Q: What chemical problem does this site pose?

A: The target, a BFN domain-containing protein from an Omnitrophica bacterium, presents hydrophobic strands beside loops carrying both kinds of charge. An antibody Fv must cover the greasy surface while accommodating its polar neighbors. All structures and outcomes here come from computation, not from measurements of affinity.

Q: These are the starting sequences.

Target: MIELTLSKILIDENRADQVLVFREKKGTRLLPLVIGLPEAQSIQLRVREVDLPRPMTHDLMTNVIRDLDATIRNVVIDRMDHQTFYAKMNLKKSSGESVSVDARPSDCIAVALRAGVPIFAESKVMKMASVSSEGKGKND

Fv: VH: QVQLQESGPELVKPGASVKISCKASGYTFTDYDMSWVKQSNGKSLEWIGIIDMDDGTTNYNQKFKGKATLTVDQASSTAYMQLNSLTSEDSAVYYCVRLVYYIPGDAYWGQGTTLTVSS VL: DIVLTQSPSSIYASLGERVTLTCKASQDIYYWLNWFQQKPGKSPKTLIYRSNNLGDGVPSRFSGGGSGQDYSLTISSLEFEDIGIYYCLQNKEIPLTFGGGTRLEIK

Co-folded model of the target and the binder:
């Protein structure tokens, strides 16, 4: 598994599709993901540390998991099929039991950022879907 | 709307240098990298390199290292490409292109700058 | 460097015909293939990005497809305004590389 960090959020509210760009934490590859506007806005609010008077859905998801005595360990973008990305949210119950929840990458990312947990992609996903940034950001 | 306006045609002697400008408008200049492309003989397209318009970081096609130098002036929203040690093989049309290789989507091309290197 | 081989080099076709252009990559590029159209005297314009996504304002008669090393652009019904040169571009790896182009002309 390859650990990622969020590098860019590109939002155009006049378009349905928004772009997240991830960078390898220890490497030079970039992984772009196309996501919906509501999920992109949810992620942007967390990145900007904006406090809203009402909790968002991804805040609620985090709270429900915690109140059921489970913790979020990480999220992983684990495969790509015909340009569709799949992800897992990995949880640990207080019992010590591990649970893997199938979810959209966008929801996994929104929850992972709120929980402060690592975001991974499988090596085969990076091979298929990443692009090289050789020299970009590393030359500084 | 995205617009890229390049500087006008250049006629130069072998061994000289030239600096082509590309002024951008209609979008947030620092959000998108700028590529440069050479078109030879009205057909053959070659990617020269890319520059990050926010921090000036560059990545060049190895073929053009030492030939081309990419720079940016954020204040004027203008990208530049300098071509050095010109030869007749450098005669071509040069495009600036908002083509960010790691961002899926449309590319936006300048109108092209014709460079003629003649003795 | 990834080499893109476009075929055919030229197409002569009648108005209304279905036209298919191909672009073969020297290695798997995992859908990182784009198509551009350059009309006479104009700059290139995006038709298709990421293998099969239609660019803004591009007529629905254009479509893209393929995977792995083999990609195609299809014009379902040729129109006079489609005259020009068509290029593929891979953006999987630096350096970015273009195909040699396919010239499309009307009989």
């Amino acid at each position: 598994m390859i650990e990622l960090t969020l590098s860019k959020i590109l939002i155009d509210e006049n378009r349905a599709d928004q772009v997240l760009v991830f960078r390898e934490k220890k490497g030079t590859r970039l992984l772009p993901l196309v996501i919906g506007l509501p999920e992109a806005q949810s992620i942007q609010l967390r990145v900007r540390e904006v406090d809203l008077p009402r909790p968002m859905t991804h805040d609620l998801m985090t709270n429900v998991i915690r109140d059921l005595d489970a913790t979020i360990r990480n999220v992983v973008i684990d495969r790509m099929d015909h340009q569709t990305f799949y992800a897992k949210m990995n949880l640990k119950k207080s019992s010590g039991e591990s649970v893997s929840v199938d979810a959209r990458p966008s929801d996994c990312i929104a929850v992972a950022l709120r929980a402060g947990v690592p975001i991974f992609a499988e090596s085969k996903v990076m091979k298929m879907a990443s692009v090289s940034s050789e020299g970009k950001g590393k030359n500084d | 709307q995205v617009q890229l306006q390049e500087s006008g045609p250049e006629l130069v002697k072998p061994g000289a240098s030239v600096k082509i400008s590309c002024k951008a408008s209609g979008y947030t200049f620092t959000d998108y990298d700028m590529s440069w492309v050479k078109q030879s003989n009205g057909k053959s397209l070659e990617w020269i390199g890319i520059i990050d318009m926010d921090d000036g970081t560059t990545n060049y096609n190895q073929k053009f290292k030492g030939k081309a130098t990419l720079t940016v002036d954020q204040a004027s929203s203008t990208a530049y490409m300098q071509l050095n040690s010109l030869t007749s093989e450098d005669s071509a049309v040069y495009y600036c292109v908002r083509l960010v290789y790691y961002i899926p989507g449309d590319a936006y091309w300048g109108q092209g700058t014709t460079l003629t290197v003649s003795s | 460097d990834i080499v893109l081989t476009q075929s055919p080099s030229s197409i002569y076709a009648s108005l209304g015909e279905r036209v298919t252009l191909t672009c073969k990559a020297s290695q798997d590029i995992y859908y990182w293939l784009n198509w551009f159209q350059q009309k006479p005297g104009k700059s290139p314009k995006t038709l298709i990005y990421r293998s099969n996504n239609l660019g803004d304002g591009v007529p629905s008669r254009f479509s893209g497809g393929g995977s792995g090393q083999d990609y195609s652009l299809t014009i379902s019904s040729l129109e006079f305004e489609d005259i020009g040169i068509y290029y593929c571009l891979q953006n999987k790896e630096i350096p970015l590389t273009f195909g040699g182009g396919t010239r499309l002309e009307i009989k």

How do they meet?

A: H: and L: mark the heavy and light chains, each numbered sequentially; unprefixed residues are the target's. H:D33 and H:D52 form salt bridges with K136, CDR-H3 covers strand residues including L10, V21 and L30, and CDR-L1 reaches M80, Q83 and M128. This Fv is the initial parent sequence, replaced whenever a candidate improves on it.

Q: Is H:I103T+L:Y31P likely to strengthen binding?

A: No, it probably weakens it. In CDR-H3, threonine trades isoleucine's contact with L10 for V19. In CDR-L1, proline keeps Q83 but loses M80, and neighboring L:Y30 leaves M128. Reduced methionine coverage may matter, though either mutation could be responsible.

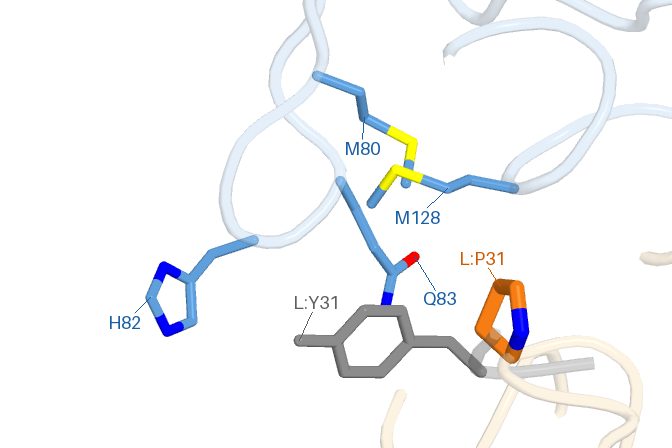
L:Y31P near M80, Q83 and M128, with the old side chain gray, the new one orange and target residues blue. Dashes in these pictures mark polar contacts in a single prediction; only those that persist from model to model count as bonds in the text.

Q: Would H:Y102W+L:Y30I tighten or loosen the grip?

A: Loosen it greatly, by prediction. H:Y102 hydrogen-bonds to K8 and lies against V21, L30, V131 and K136, while L:Y30 covers M128. The candidate has no reliable modelled placement, so contacts cannot explain the loss.

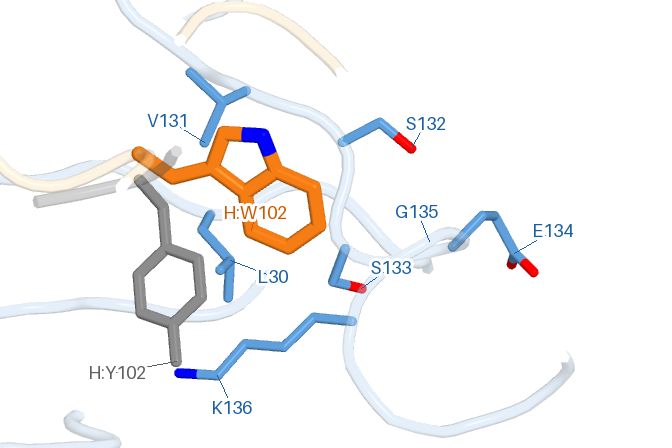
H:Y102W with L30 and the V131 to K136 stretch.

Q: Would H:G105R+L:Y30F bind less well than the parent sequence?

A: No, it is expected to bind better, and it becomes the parent sequence. Where glycine makes no stable contact, arginine extends from CDR-H3 to R15 and V19 and hydrogen-bonds to the D17 backbone, despite R15's like charge. Phenylalanine, lacking tyrosine's hydroxyl, adds M80 and A129 to M128, plausibly suiting that nonpolar patch. Either could supply the gain.

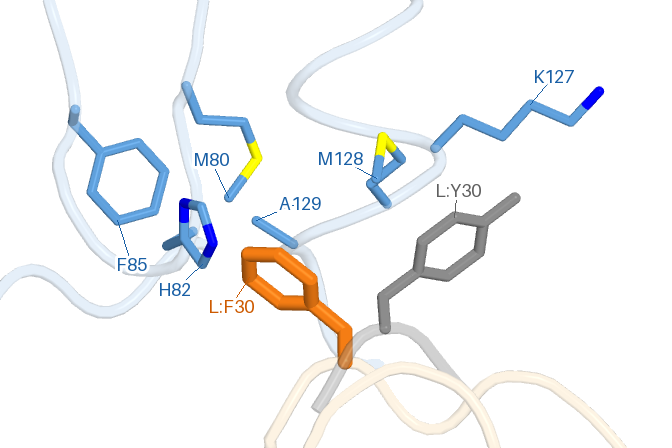
L:Y30F among M80, M128 and A129.

Q: What is the expected outcome of L:N53K+L:I94L?

A: Likely comparable to the parent sequence, which stays. Lysine in CDR-L2 only grazes Q83, where asparagine has no lasting contact. Leucine in CDR-L3 swaps a faint touch on E134 for G135. H:Y102 gains hydrogen bonds while L:F30 loses M80 and A129, perhaps an even trade.

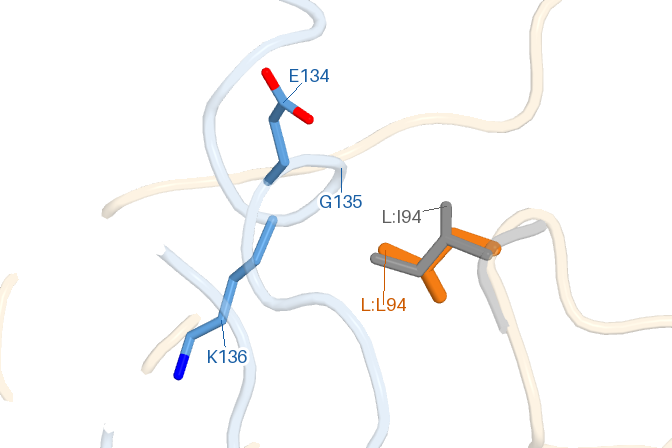
L:I94L beside E134, G135 and K136.

Q: Can L:Y31T+L:S51N out-bind the parent sequence?

A: No, the prediction is a tie, so nothing carries forward. Tyrosine rests against H82 and Q83, whereas threonine just brushes Q83; asparagine loses serine's marginal touch there. New heavy-chain hydrogen bonds to S133 and K8 may compensate.

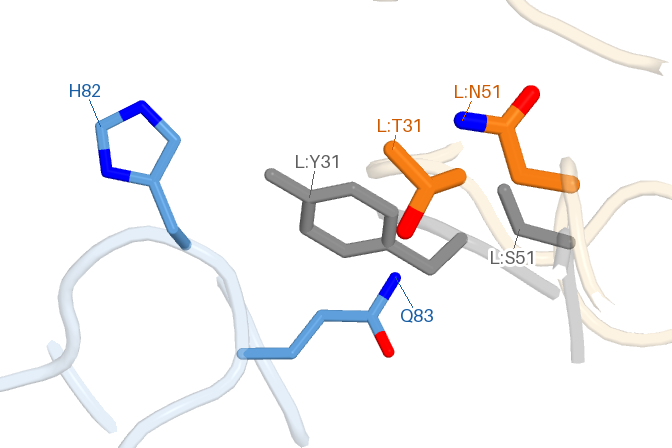
L:Y31T+L:S51N near H82 and Q83.

Q: Is H:D52E+H:Y101K likely to improve binding?

A: No, it probably weakens it. The Fv repositions, and the longer acid in CDR-H2 pairs with R23 instead of K136. Lysine abandons tyrosine's contacts with V131 and S133 for V21 and L30, bringing its positive charge near K8 and R23, where repulsion is plausible.

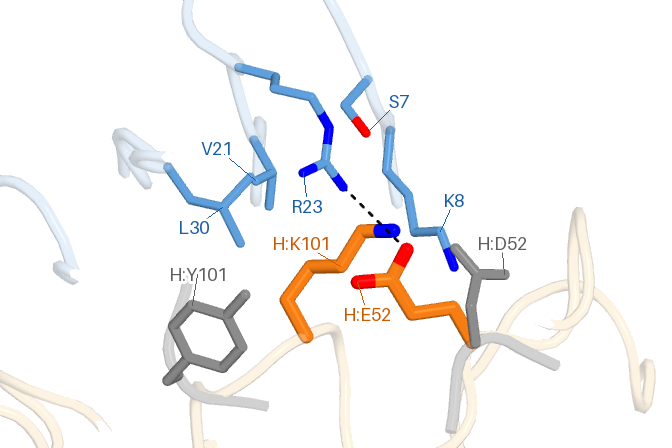
H:D52E+H:Y101K near K8, V21, R23 and L30, with the old binder overlaid on the new pose.

Q: Would H:Y101F+H:I103D tighten or loosen the grip?

A: Neither, likely, so the parent sequence stands. Phenylalanine retains V131 and S133 and adds L30 and K136, suggesting that the hydroxyl is dispensable. Aspartate meets L10 as isoleucine does; a charge seems ill suited there, but its partner mutation could mask a cost.

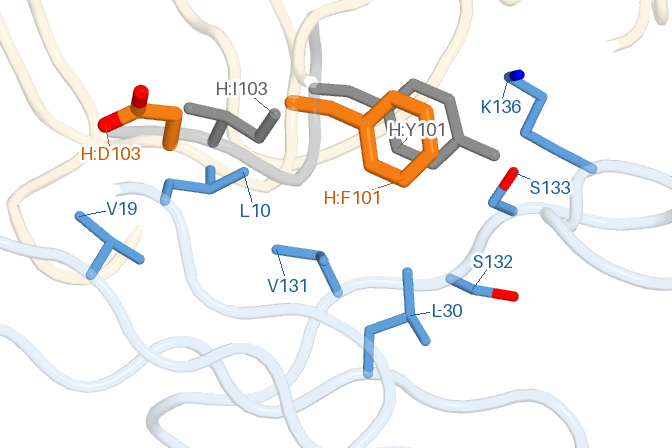
H:Y101F+H:I103D with L10, L30, V131 and S133.

Q: Would H:D52Q+H:Y102F bind less well than the parent sequence?

A: Yes, less well, the predictions say. Neutral glutamine forfeits the K136 salt bridge. Phenylalanine keeps L30 but exchanges V21 and K136 for S133 as the Fv settles differently. The missing charge pair is a plausible cause, though it is not isolated.

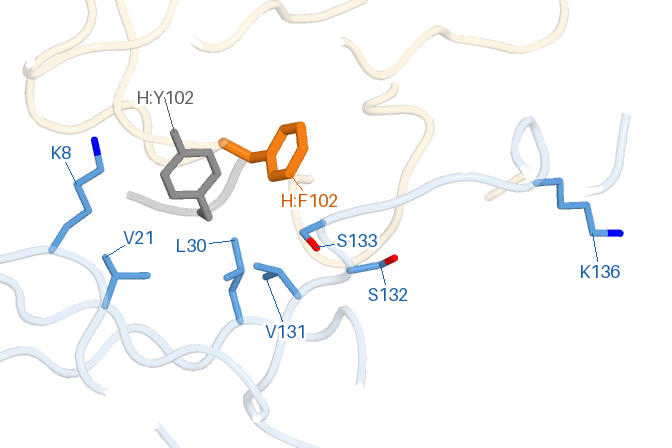
H:Y102F near V21, L30, S133 and K136.

Q: What is expected of H:Y101W+H:I103Y?

A: Likely improved binding, making this the parent sequence. In an adjusted pose, tryptophan adds L30 and S132 to V131 and S133, while tyrosine at H:103 reaches V19 and V34 instead of isoleucine's L10. Larger rings may cover the hydrophobic strands more fully. H:R105 also gains a salt bridge with D17.

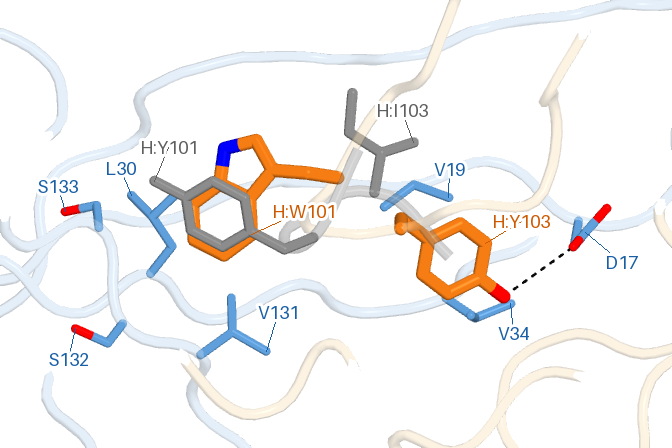
H:Y101W+H:I103Y against V19, L30, V34 and V131.

Q: Can H:R105K out-bind the parent sequence?

A: No, it is predicted to fall far short. Arginine lies along R15 and engages D17 through both a salt bridge and a backbone hydrogen bond. Lysine loses these yet remains near R15's positive charge. This lone mutation suggests that the flat, hydrogen-bonding guanidinium group matters beyond its charge.

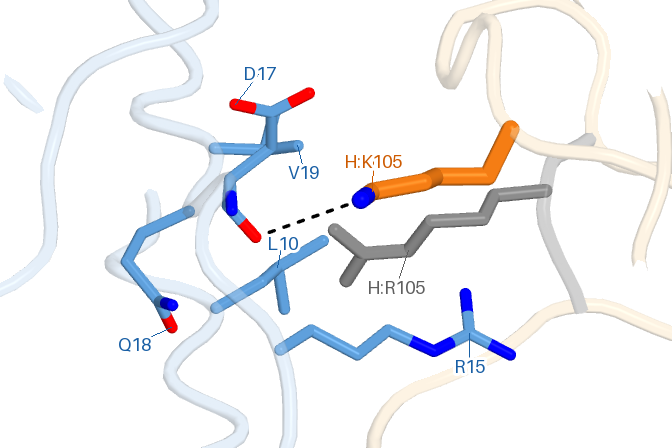
H:R105K beside R15 and D17.

Q: Is H:Y102W+L:N52S likely to strengthen binding?

A: No, it probably weakens it severely. Tryptophan keeps V21 and L30 and adds P32, but touches K8 without tyrosine's hydrogen bond. Serine drops asparagine's slight contact with Q83. H:R105 and L:Y49 lose hydrogen bonds to D17, so the bulkier ring may disturb the wider fit. Both candidates with H:W102 fare badly, though each has another mutation.

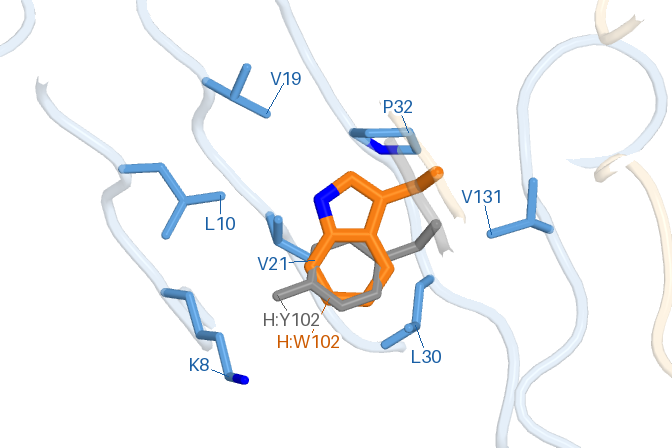
H:Y102W among K8, V21, L30 and P32.

Q: Would L:Y31I tighten or loosen the grip?

A: Tighten it, by prediction, and it joins the parent sequence. Isoleucine keeps Q83 and gives up M80, while L:F30 regains M80 and A129. A compact hydrophobic side chain may let its neighbor settle onto that patch.

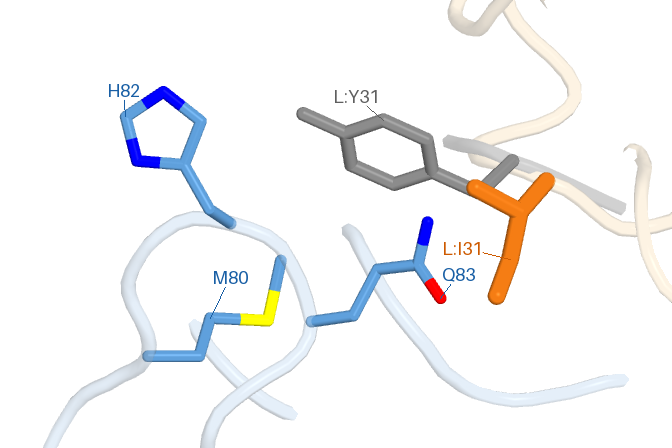
L:Y31I near M80, H82 and Q83.

Q: Would L:I31Y+L:N53K bind less well than the parent sequence?

A: Yes, far less well in the model. Tyrosine touches Q83 as isoleucine does, and neither residue at L:53 holds the target. Farther away, H:Y103 loses its D17 hydrogen bond and H:R105 no longer nestles against D17. The local contacts leave the size of the drop unexplained.

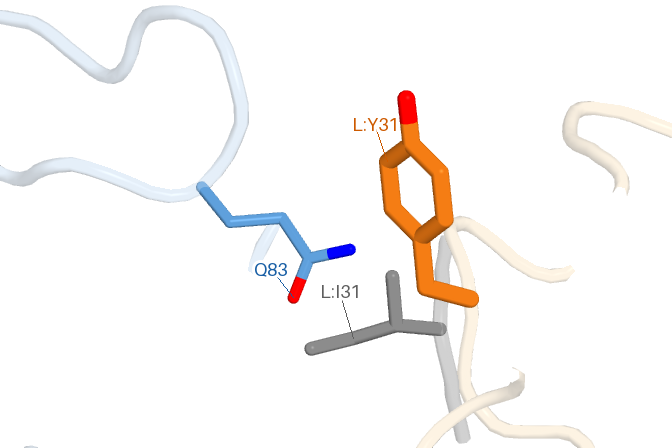
L:I31Y beside Q83.

Q: What is the expected outcome of L:I31T?

A: Likely much impaired. Threonine is branched like isoleucine but smaller and polar, and only skims Q83. H:Y103 and H:R105 lose hydrogen bonds to D17, suggesting that this position helps seat the whole Fv. Threonine's earlier tie, against tyrosine and alongside L:S51N, points to a dependence on context.

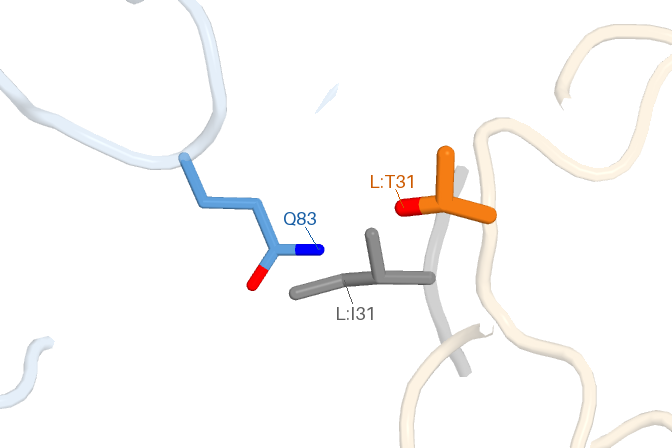
L:I31T beside Q83.

Q: Can L:I31Y+L:S51L out-bind the parent sequence?

A: No, it is expected to tie and is not kept. Tyrosine now reaches M80 and A129 as well as Q83, and leucine grazes Q83 where serine has no firm contact. The added coverage may offset the lost hydrogen bond between H:Y103 and D17, so tyrosine's cost seems to depend on its neighbors.

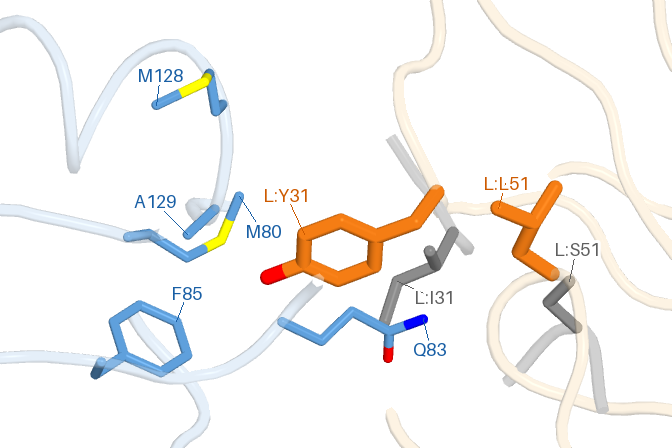
L:I31Y+L:S51L near M80, Q83 and A129.

Q: Is H:V100I+L:I94L likely to strengthen binding?

A: No, probably neutral, so the parent sequence remains. In CDR-H3, isoleucine reaches L10, which valine does not. Leucine preserves the backbone hydrogen bond with S132 and adds contact with S133. These gains may be cancelled as H:W101 leaves L30 and H:Y102 leaves K8.

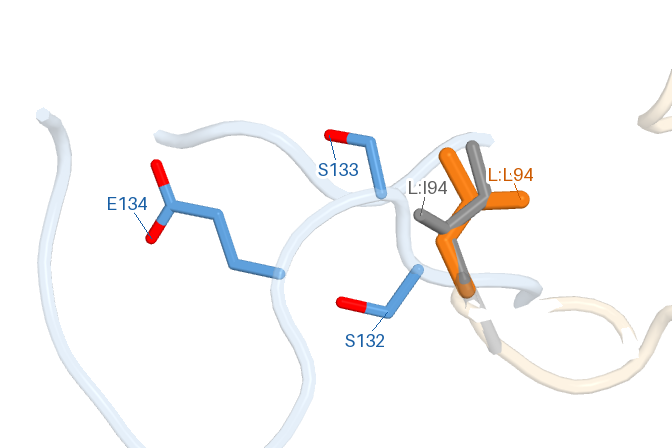
L:I94L alongside S132, S133 and E134.

Q: Which design is best overall?

A: The one carrying H:Y101W+H:I103Y+H:G105R+L:Y30F+L:Y31I. It is predicted to bind far better than the start, with a confidently modelled interface.

Its sequence: VH: QVQLQESGPELVKPGASVKISCKASGYTFTDYDMSWVKQSNGKSLEWIGIIDMDDGTTNYNQKFKGKATLTVDQASSTAYMQLNSLTSEDSAVYYCVRLVWYYPRDAYWGQGTTLTVSS VL: DIVLTQSPSSIYASLGERVTLTCKASQDIFIWLNWFQQKPGKSPKTLIYRSNNLGDGVPSRFSGGGSGQDYSLTISSLEFEDIGIYYCLQNKEIPLTFGGGTRLEIK

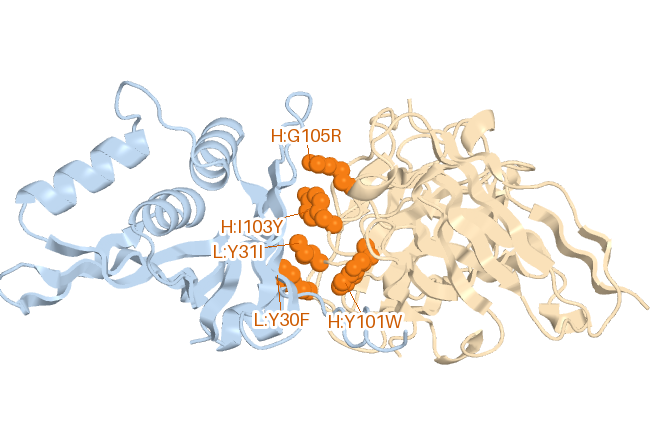
The final complex, with the target pale blue, the binder pale orange and side chains that differ from the start as orange spheres.

Q: What does this target want from a binder?

A: The predictions favor an aromatic CDR-H3, with H:W101 over L30 and V131, H:Y102 against K8, V21 and L30, and H:Y103 over V19 and V34. They favor arginine at H:105, engaging D17 together with H:Y103 and L:Y49. In CDR-L1, they prefer L:F30 on M80, M128 and A129, with hydrophobic L:I31 against Q83. H:D33 pairs with K136, while L:K92 and L:I94 hold the backbone around S132.

They argue most clearly against lysine at H:105 and, in this final setting, threonine at L:31. Tryptophan at H:102, lysine at H:101 and replacing H:D52 also look unfavorable, though only in paired mutations. Extra contacts bring no predicted benefit when established ones are lost in exchange.